Engineer: The target is the regulatory protein RecX from Mogibacterium: MSKKRGVGDEAMRYLSHRMRTEQEMRQHLKEKEYEDSEIEGAIDDLKAHHYIDDYEYALAFYRNSFEKLRGGMRAKRELEQKGVDALTAENALEDYKYEAGVDELANARRIAIESIYGFEATRGYENSVEAVLQSASDSEEAEYLDERKIASMARKLENRGYTSGVIYKIISEMRSWKIKA

The starting design is a 73-residue minibinder: GMSRRETMLERQFEAFLIYSAEQLREIAREKDLSDEEVRAVLREIGEIWMKLSLDGKELPPEELEAALREAFG

Predicted complex (target, then binder):
């Protein structure tokens, strides 16, 4: 039976492929059959030297999620599934939104505009959100959106993890939007 | 000053480098790369690794080698 590599060496190998949460590392080392005392010692060392930090992991995860126009609720659920405890995930969400100036309402509005008027509608300096809405409203043939489209958008935003408060505001705005039939 | 997030990313980038260094040295010799060229490739590969990590993805060793060779191709 060949010798198993040291727990520290295995931990660093596991980190070399991507960022890991404390629980992901713990689970990996358990699957590799290291003893519990070795695992906890390795975890303590990794945290002391800043190789693992669930709070910083969560901050990076939220940045990536918000850049993809996802809502904070989905990102928080995903972090918890990765083993980040709920308090850490919530604190990181609040801190990230404050520090980065996250505007979830604007993000949700962009999703709705692109869904209704197309991705290209907001491209270019002539196609701001306000310009798109004004142009659609000016058409004589414009009609208010079908309620089924509004309900579908509410479900899409919920699946992306937006809060009910944000969703209600977007739905309310959409009831004033018009599009050519 | 550097934020805690920047410090952790640097530490995990060090872990990436520990397990990538032999592949990079081999390719640098094959392509006769200057130190400046090596640093540029490391920056590019590090950015790829970080973006994959933020998406919850890994950069497998065989894909790392292919990406390095393509970057130098």
């Amino acid at each position: 039976m060949s010798k198993k590599r040291g727990v520290g060496d295995e931990a660093m190998r596991y980190l070399s492929h991507r960022m890991r949460t404390e629980q992901e590392m713990r689970q990996h080392l358990k699957e590799k059959e290291y003893e519990d005392s070795e695992i906890e010692g390795a975890i303590d060392d990794l945290k002391a030297h800043h190789y693992i930090d669930d709070y910083e992991y969560a901050l990076a995860f939220y940045r990536n999620s918000f850049e993809k126009l996802r809502g904070g609720m989905r990102a928080k659920r995903e972090l918890e599934q990765k083993g980040v405890d709920a308090l850490t995930a919530e604190n990181a969400l609040e801190d990230y939104k404050y520090e980065a100036g996250v505007d979830e309402l604007a993000n949700a509005r962009r999703i709705a505009i692109e869904s209704i008027y197309g991705f290209e509608a907001t491209r270019g300096y002539e196609n701001s959100v306000e310009a798109v809405l004004q142009s659609a409203s000016d058409s004589e043939e414009a009609e208010y959106l079908d309620e089924r489209k509004i309900a579908s958008m509410a479900r899409k935003l919920e699946n992306r993890g937006y809060t009910s408060g944000v969703i209600y505001k977007i739905i309310s705005e959409m009831r004033s939007w018009k599009i050519k039939a | 000053g550097m934020s805690r997030r920047e410090t952790m990313l640097e530490r995990q980038f060090e872990a990436f480098l520990i397990y990538s260094a032999e592949q990079l040295r081999e390719i640098a010799r094959e392509k006769d790369l200057s130190d400046e060229e090596v640093r540029a490739v490391l920056r590019e590969i590090g950015e790829i690794w970080m973006k994959l990590s933020l998406d919850g993805k890994e950069l497998p060793p065989e894909e790392l080698e292919a990406a390095l060779r393509e970057a130098f191709g």

How does it sit?

Analyst: All structures and binding outcomes here are computational estimates, and none has been measured. The binder uses its first two helices. On the first, Arg4 forms salt bridges with the target's Asp53 and Glu56, while Arg11 and Gln12 meet the target's loop around Tyr51. On the second, Trp49 and Ser53 lie along the target's Ser16 to Met19 stretch, and Asp55 pairs with target Lys68. Both helices close around the target's Met19.

Engineer: That design is our first incumbent, the one to beat. Its Arg11 rests against the target's His50 and Tyr51. Would R11A hurt the predicted grip?

Analyst: Yes, it is expected to weaken binding. The mutant has no reliable pose, but alanine plausibly gives up packing that the long arginine supplies in this design.

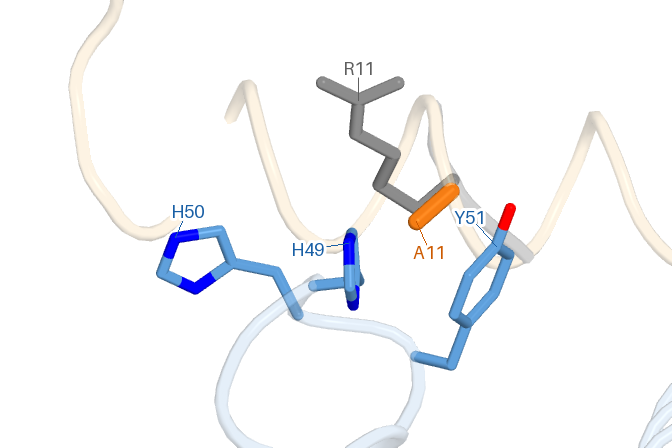
R11A, with the old side chain gray, the new one orange, and target His49, His50 and Tyr51 blue. Throughout, dashed lines are the polar contacts of just the one model drawn; the discussion ignores those that don't recur across predictions.

Engineer: Binder Phe16 grazes target Ser16, while Ser53 packs against target Arg18 and Met19 and hydrogen-bonds to the latter's backbone. Does F16P with S53V raise, lower or preserve binding?

Analyst: Lowers it, by prediction, and the placement becomes uncertain. Proline may disrupt the first helix, and valine lacks serine's hydroxyl. Either could be responsible.

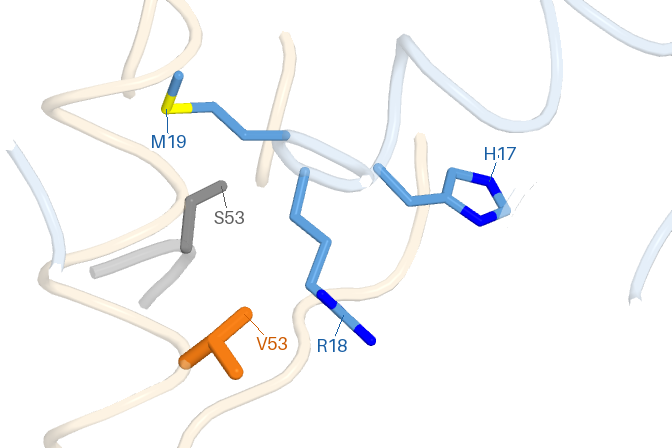
S53V beside target His17, Arg18 and Met19.

Engineer: Binder Trp49 covers target His17, Arg18 and Met19 and hydrogen-bonds to the backbone of Ser16 and His17. Is W49E positive, negative or null for affinity?

Analyst: Negative, the prediction says. No dependable pose emerges, though a small, charged glutamate seems a poor substitute for that broad ring.

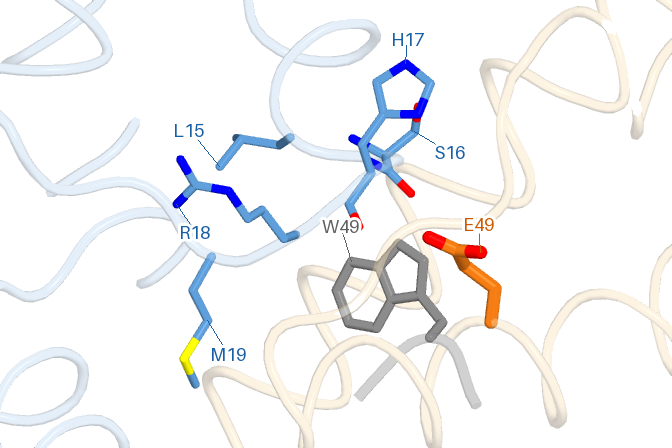
W49E with target residues Leu15 through Met19.

Engineer: Neither Met50, on the binder's second helix, nor Ala67, on its third, keeps steady contact with the target. Would I regret ordering M50V with A67R?

Analyst: No, predicted binding improves, and this mutant becomes the incumbent. Val50 just brushes target Met19 and Arg67 makes no lasting contact, so the interface explains little, and neither change can take sole credit.

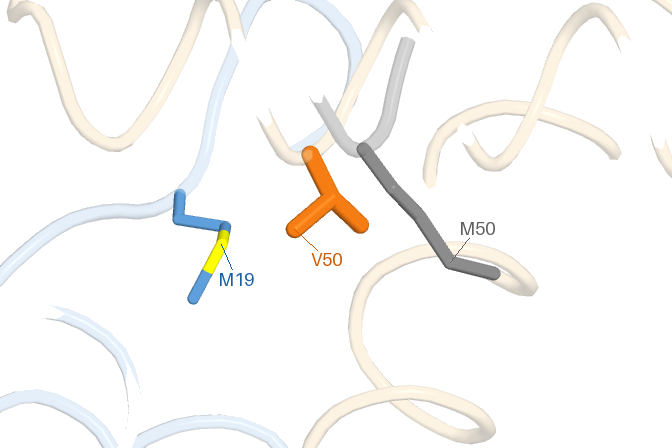
M50V near target Met19.

Engineer: In a binder loop, Glu58 lies against target His17 and Arg18 and forms a salt bridge with Arg20. Its neighbor Leu59 skims target His17. Would E58N with L59E loosen the hold?

Analyst: Yes, modelled binding is far weaker, with no trustworthy pose. Losing the charge that pairs with Arg20 may matter, but so may swapping a hydrophobic leucine for an acid.

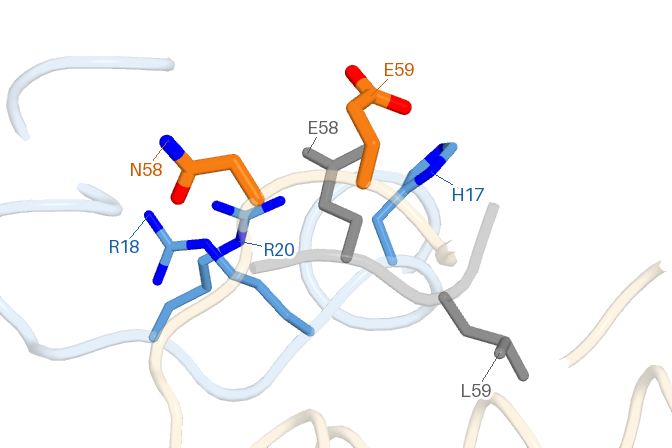
E58N and L59E laid onto the earlier design's pose, with target His17, Arg18 and Arg20.

Engineer: In this incumbent, Arg11 hydrogen-bonds to the target's His49 backbone as well as touching His50 and Tyr51. Which way does R11A move binding here?

Analyst: Sharply down, in the prediction. The mutant can't be placed with confidence, but alanine cannot make a side-chain hydrogen bond, and this design seems to depend on the arginine's reach.

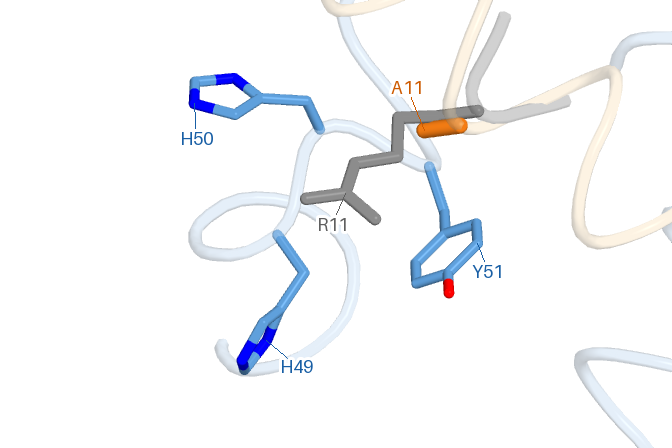
R11A beside target His49, His50 and Tyr51.

Engineer: Take that same Arg11 along with binder Asp55, which hydrogen-bonds to target Asn64 and pairs with Lys68. How do you rate R11I with D55N for affinity?

Analyst: Negative, as computed, and the new contacts are unclear. Isoleucine has no polar tip and asparagine cannot form the salt bridge, so the cost could come from either site.

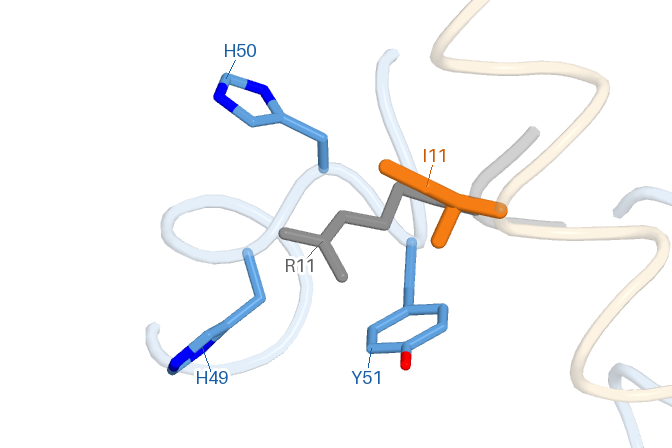
R11I with target His49, His50 and Tyr51.

Engineer: Ala28 sits in a binder loop with no steady hold on the target. Is A28G an order I'd regret?

Analyst: Probably; predicted binding gets much worse, and no pose is convincing. Contacts don't explain it. Glycine's flexibility might loosen the connection between the two binding helices.

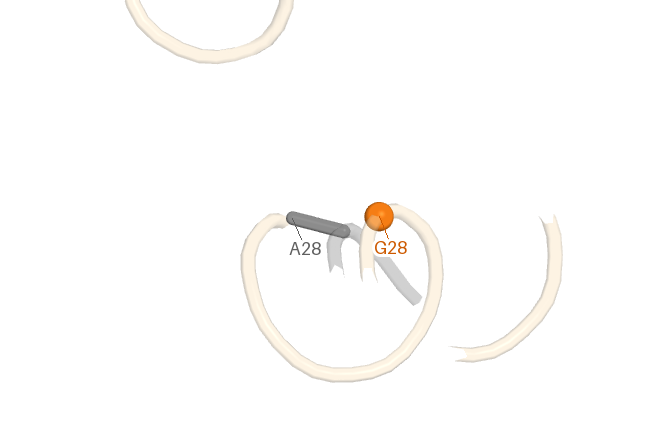
A28G laid onto the earlier design's pose, with no target residue close enough to draw.

Engineer: Binder Gln12 nestles against target Leu15, Met19 and Tyr51 and hydrogen-bonds to the backbone of Arg20 and Tyr51. Would Q12L hurt the grip?

Analyst: Yes, it is predicted to weaken binding, leaving the pose unresolved. Leucine is similar in size but nonpolar, which suggests that this spot needs a partner for the target's backbone as well as bulk.

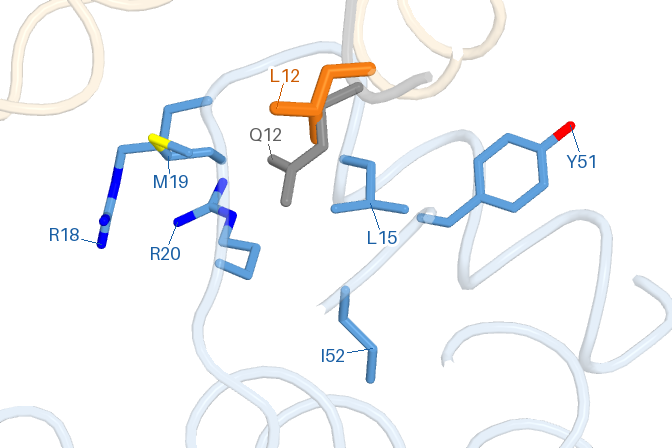
Q12L among target Leu15, Arg18, Met19, Arg20, Tyr51 and Ile52.

Engineer: Glu65, on the binder's third helix, has no regular target partner. Does E65K raise, lower or preserve binding?

Analyst: It lowers computed binding, with no secure placement. No lost contact accounts for that, though reversing the charge could disturb the binder's own helix or its overall electrostatics.

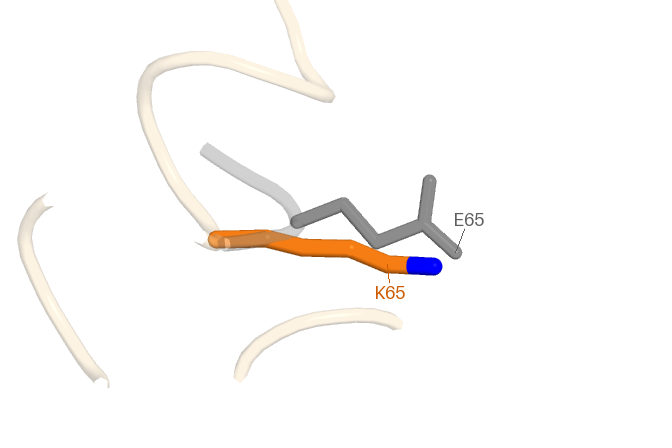
E65K, with no target residue near enough to show.

Engineer: Binder Trp49 still spans target His17, Arg18 and Met19 and bonds to the Ser16 backbone. Rate W49N for affinity.

Analyst: Negative in the prediction, with the pose in doubt. Since neutral asparagine falls short as glutamate does, the missing aromatic surface is a likelier cause than charge alone.

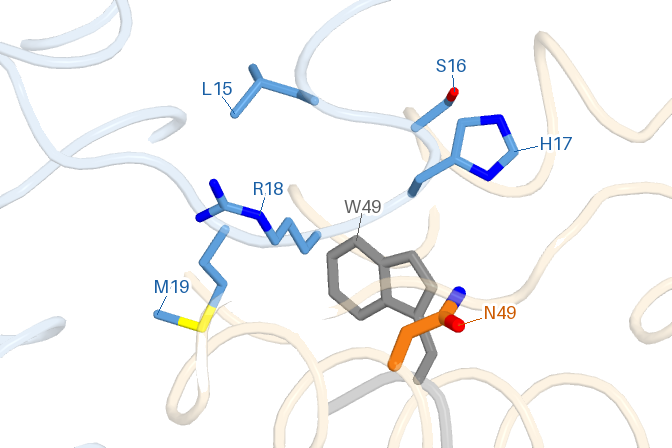
W49N with target residues Leu15 through Met19.

Engineer: Binder Met8 touches target Met19 and Glu56, while Val41, on the second helix, has no steady target contact. Would I regret M8Y with V41I?

Analyst: No, predicted binding improves greatly, making this the incumbent. Tyr8 keeps both partners and adds target Asp53 and Tyr57, while Ile41 stays out of the interface. Elsewhere, binder Arg5 gains a salt bridge to target Glu56, and binder Ile18 meets target Met12 and Ser16. Binder Leu9, Gln12 and Tyr19 lose their packing against target Met19, Tyr51 and Met12, respectively. The ring probably fills its site better, although Ile41 may contribute.

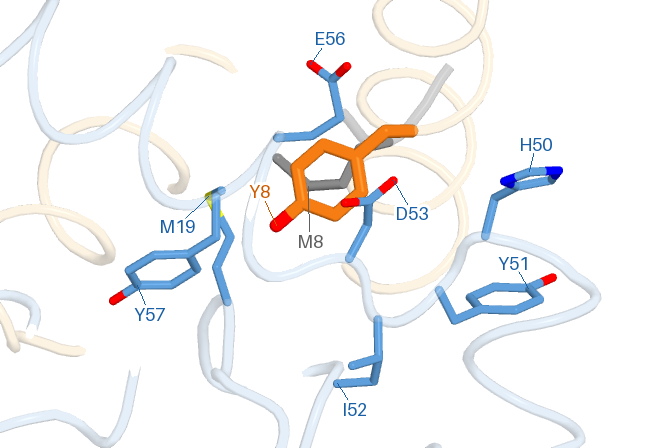
M8Y with target residues including Met19, Asp53, Glu56 and Tyr57.

Engineer: Binder Arg11 keeps its contacts with target His49, His50 and Tyr51, and Glu47, on the second helix, has no stable ones. Would R11A with E47K hurt this incumbent?

Analyst: No, binding is expected to hold about steady, so the incumbent stays. Ala11 still touches His50 and Tyr51, without the His49 bond. Perhaps the remodelled interface relies less on arginine, or perhaps Lys47 offsets a loss.

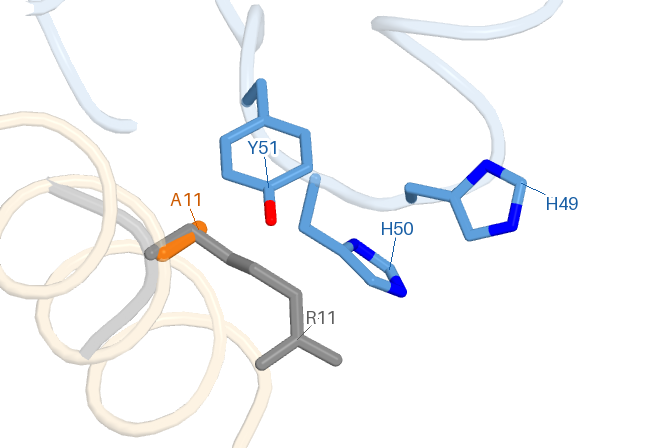
R11A next to target His49, His50 and Tyr51.

Engineer: Binder Tyr8 lies against target Met19, Asp53, Glu56 and Tyr57, with Arg11 placed as before. Does Y8F with R11S raise, lower or preserve binding?

Analyst: Lowers it, as modelled. Phe8 keeps the same neighbors, while Ser11 bonds to the target's His49 backbone and touches Tyr51 but loses His50. That loss or the missing tyrosine hydroxyl could be the cause.

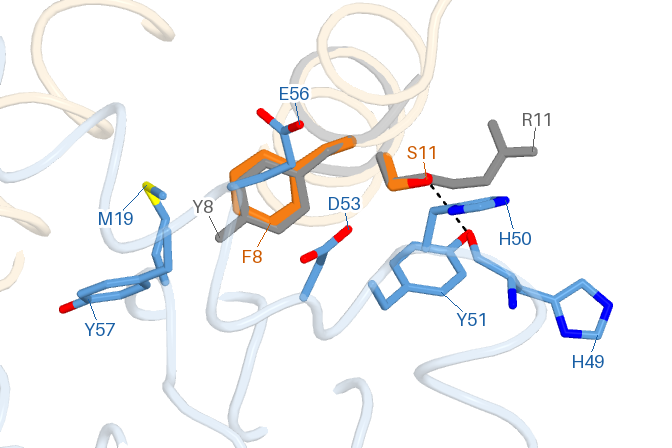
Y8F and R11S with target Met19, His49, His50, Tyr51, Asp53, Glu56 and Tyr57.

Engineer: Binder Arg5 forms salt bridges with target Glu56 and Glu99, and Phe16 only skims target Ser16. How does R5E with F16Q rate?

Analyst: Strongly negative for predicted affinity. Glu5 pairs with target Arg63 instead, and Gln16 remains marginal. Binder Tyr19 shifts from target His17 to Arg13, while Ile18 loses its packing and Trp49 its hydrogen bond at target Ser16. An acid probably suits the two target glutamates poorly, though F16Q may share the blame.

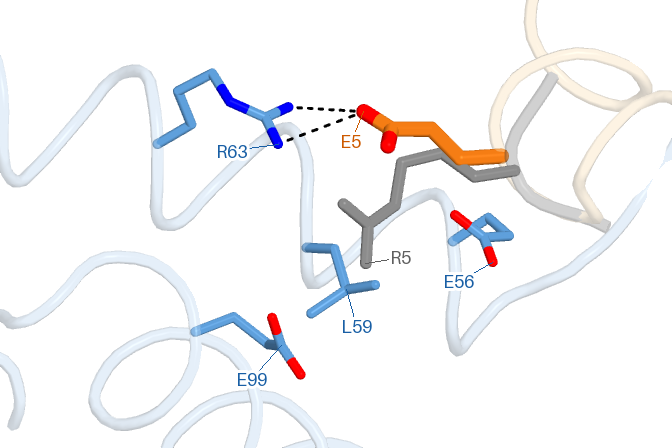
R5E with target Glu56, Leu59, Arg63 and Glu99.

Engineer: Glu36, early in the binder's second helix, makes no consistent target contact. Would I regret ordering E36P?

Analyst: No, it improves computed binding and joins the incumbent. Pro36 doesn't engage the target either, so contacts give no explanation. Proline often fits at the start of a helix and may stiffen this one.

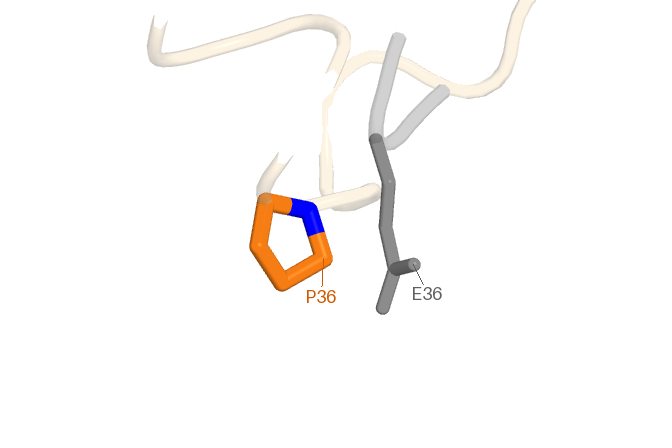
E36P, with the old binder laid onto the new pose and no target residue close enough to draw.

Engineer: The binder's Ala15 touches the target's Leu15. Would A15L weaken the grip?

Analyst: No, predicted binding stays about level, and the change isn't kept. The leucine also reaches target Met12, Ser16 and Tyr51, and binder Tyr8 picks up target Ile52. There is apparently room here, but filling it brings no clear benefit.

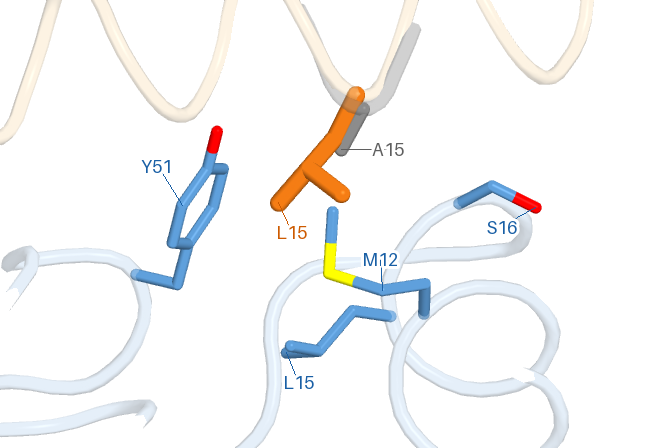
A15L among target Met12, Leu15, Ser16 and Tyr51.

Engineer: Binder Arg11 still meets target His49, His50 and Tyr51, and Lys57, in a binder loop, brushes target Arg18. What does R11F with K57Y do to binding?

Analyst: It is predicted to lower it greatly, leaving no credible pose. A rigid ring may fit poorly where arginine can bend, or Tyr57 may upset the loop.

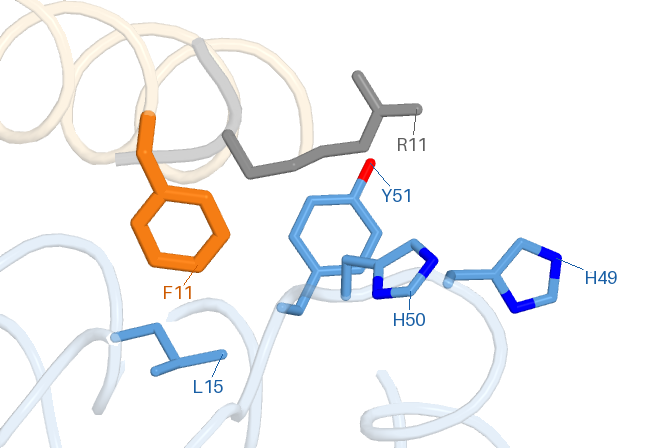
R11F with target Leu15, His49, His50 and Tyr51.

Engineer: Which design comes out best?

Analyst: The one carrying M8Y, E36P, V41I, M50V and A67R: GMSRRETYLERQFEAFLIYSAEQLREIAREKDLSDPEVRAILREIGEIWVKLSLDGKELPPEELEARLREAFG

Its interface is modelled with confidence, and its predicted binding is far better than the starting design's.

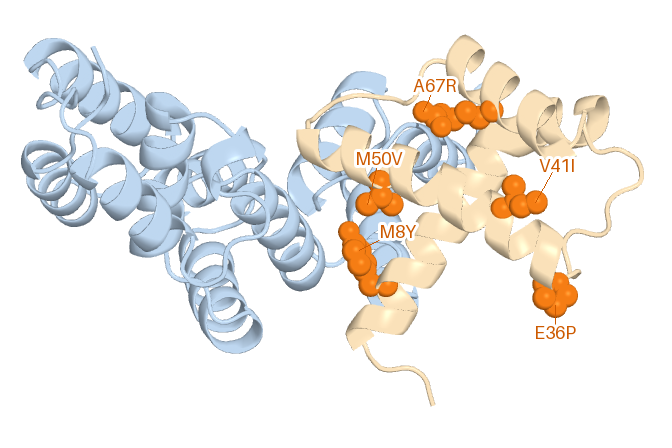
The final complex, with the target pale blue, the binder pale orange and the changed side chains as orange spheres.

Engineer: So what does this target want from a binder?

Analyst: The predictions favor surrounding the target's Met19 with large aromatics, Tyr8 and Trp49, alongside polar side chains that bond to the target's backbone, Gln12 and probably Ser53. Single changes support Trp49 and Gln12, while the evidence for Tyr8 and Ser53 comes from pairs. Around that center, they favor binder arginines at 4 and 5 near the target's acidic patch at Glu56, and probably acids at 55 and 58, facing target Lys68 and the His17 to Arg20 stretch. Arginine is the safest choice at binder position 11, although alanine is tolerated in one later combination, and position 15 accepts alanine or leucine.

They argue against shrinking Trp49, making Gln12 nonpolar or reversing Arg5's charge. Away from the interface, they favor proline at binder position 36 and disfavor glycine at 28 and lysine at 65, so a residue with no target contact is not automatically free to change.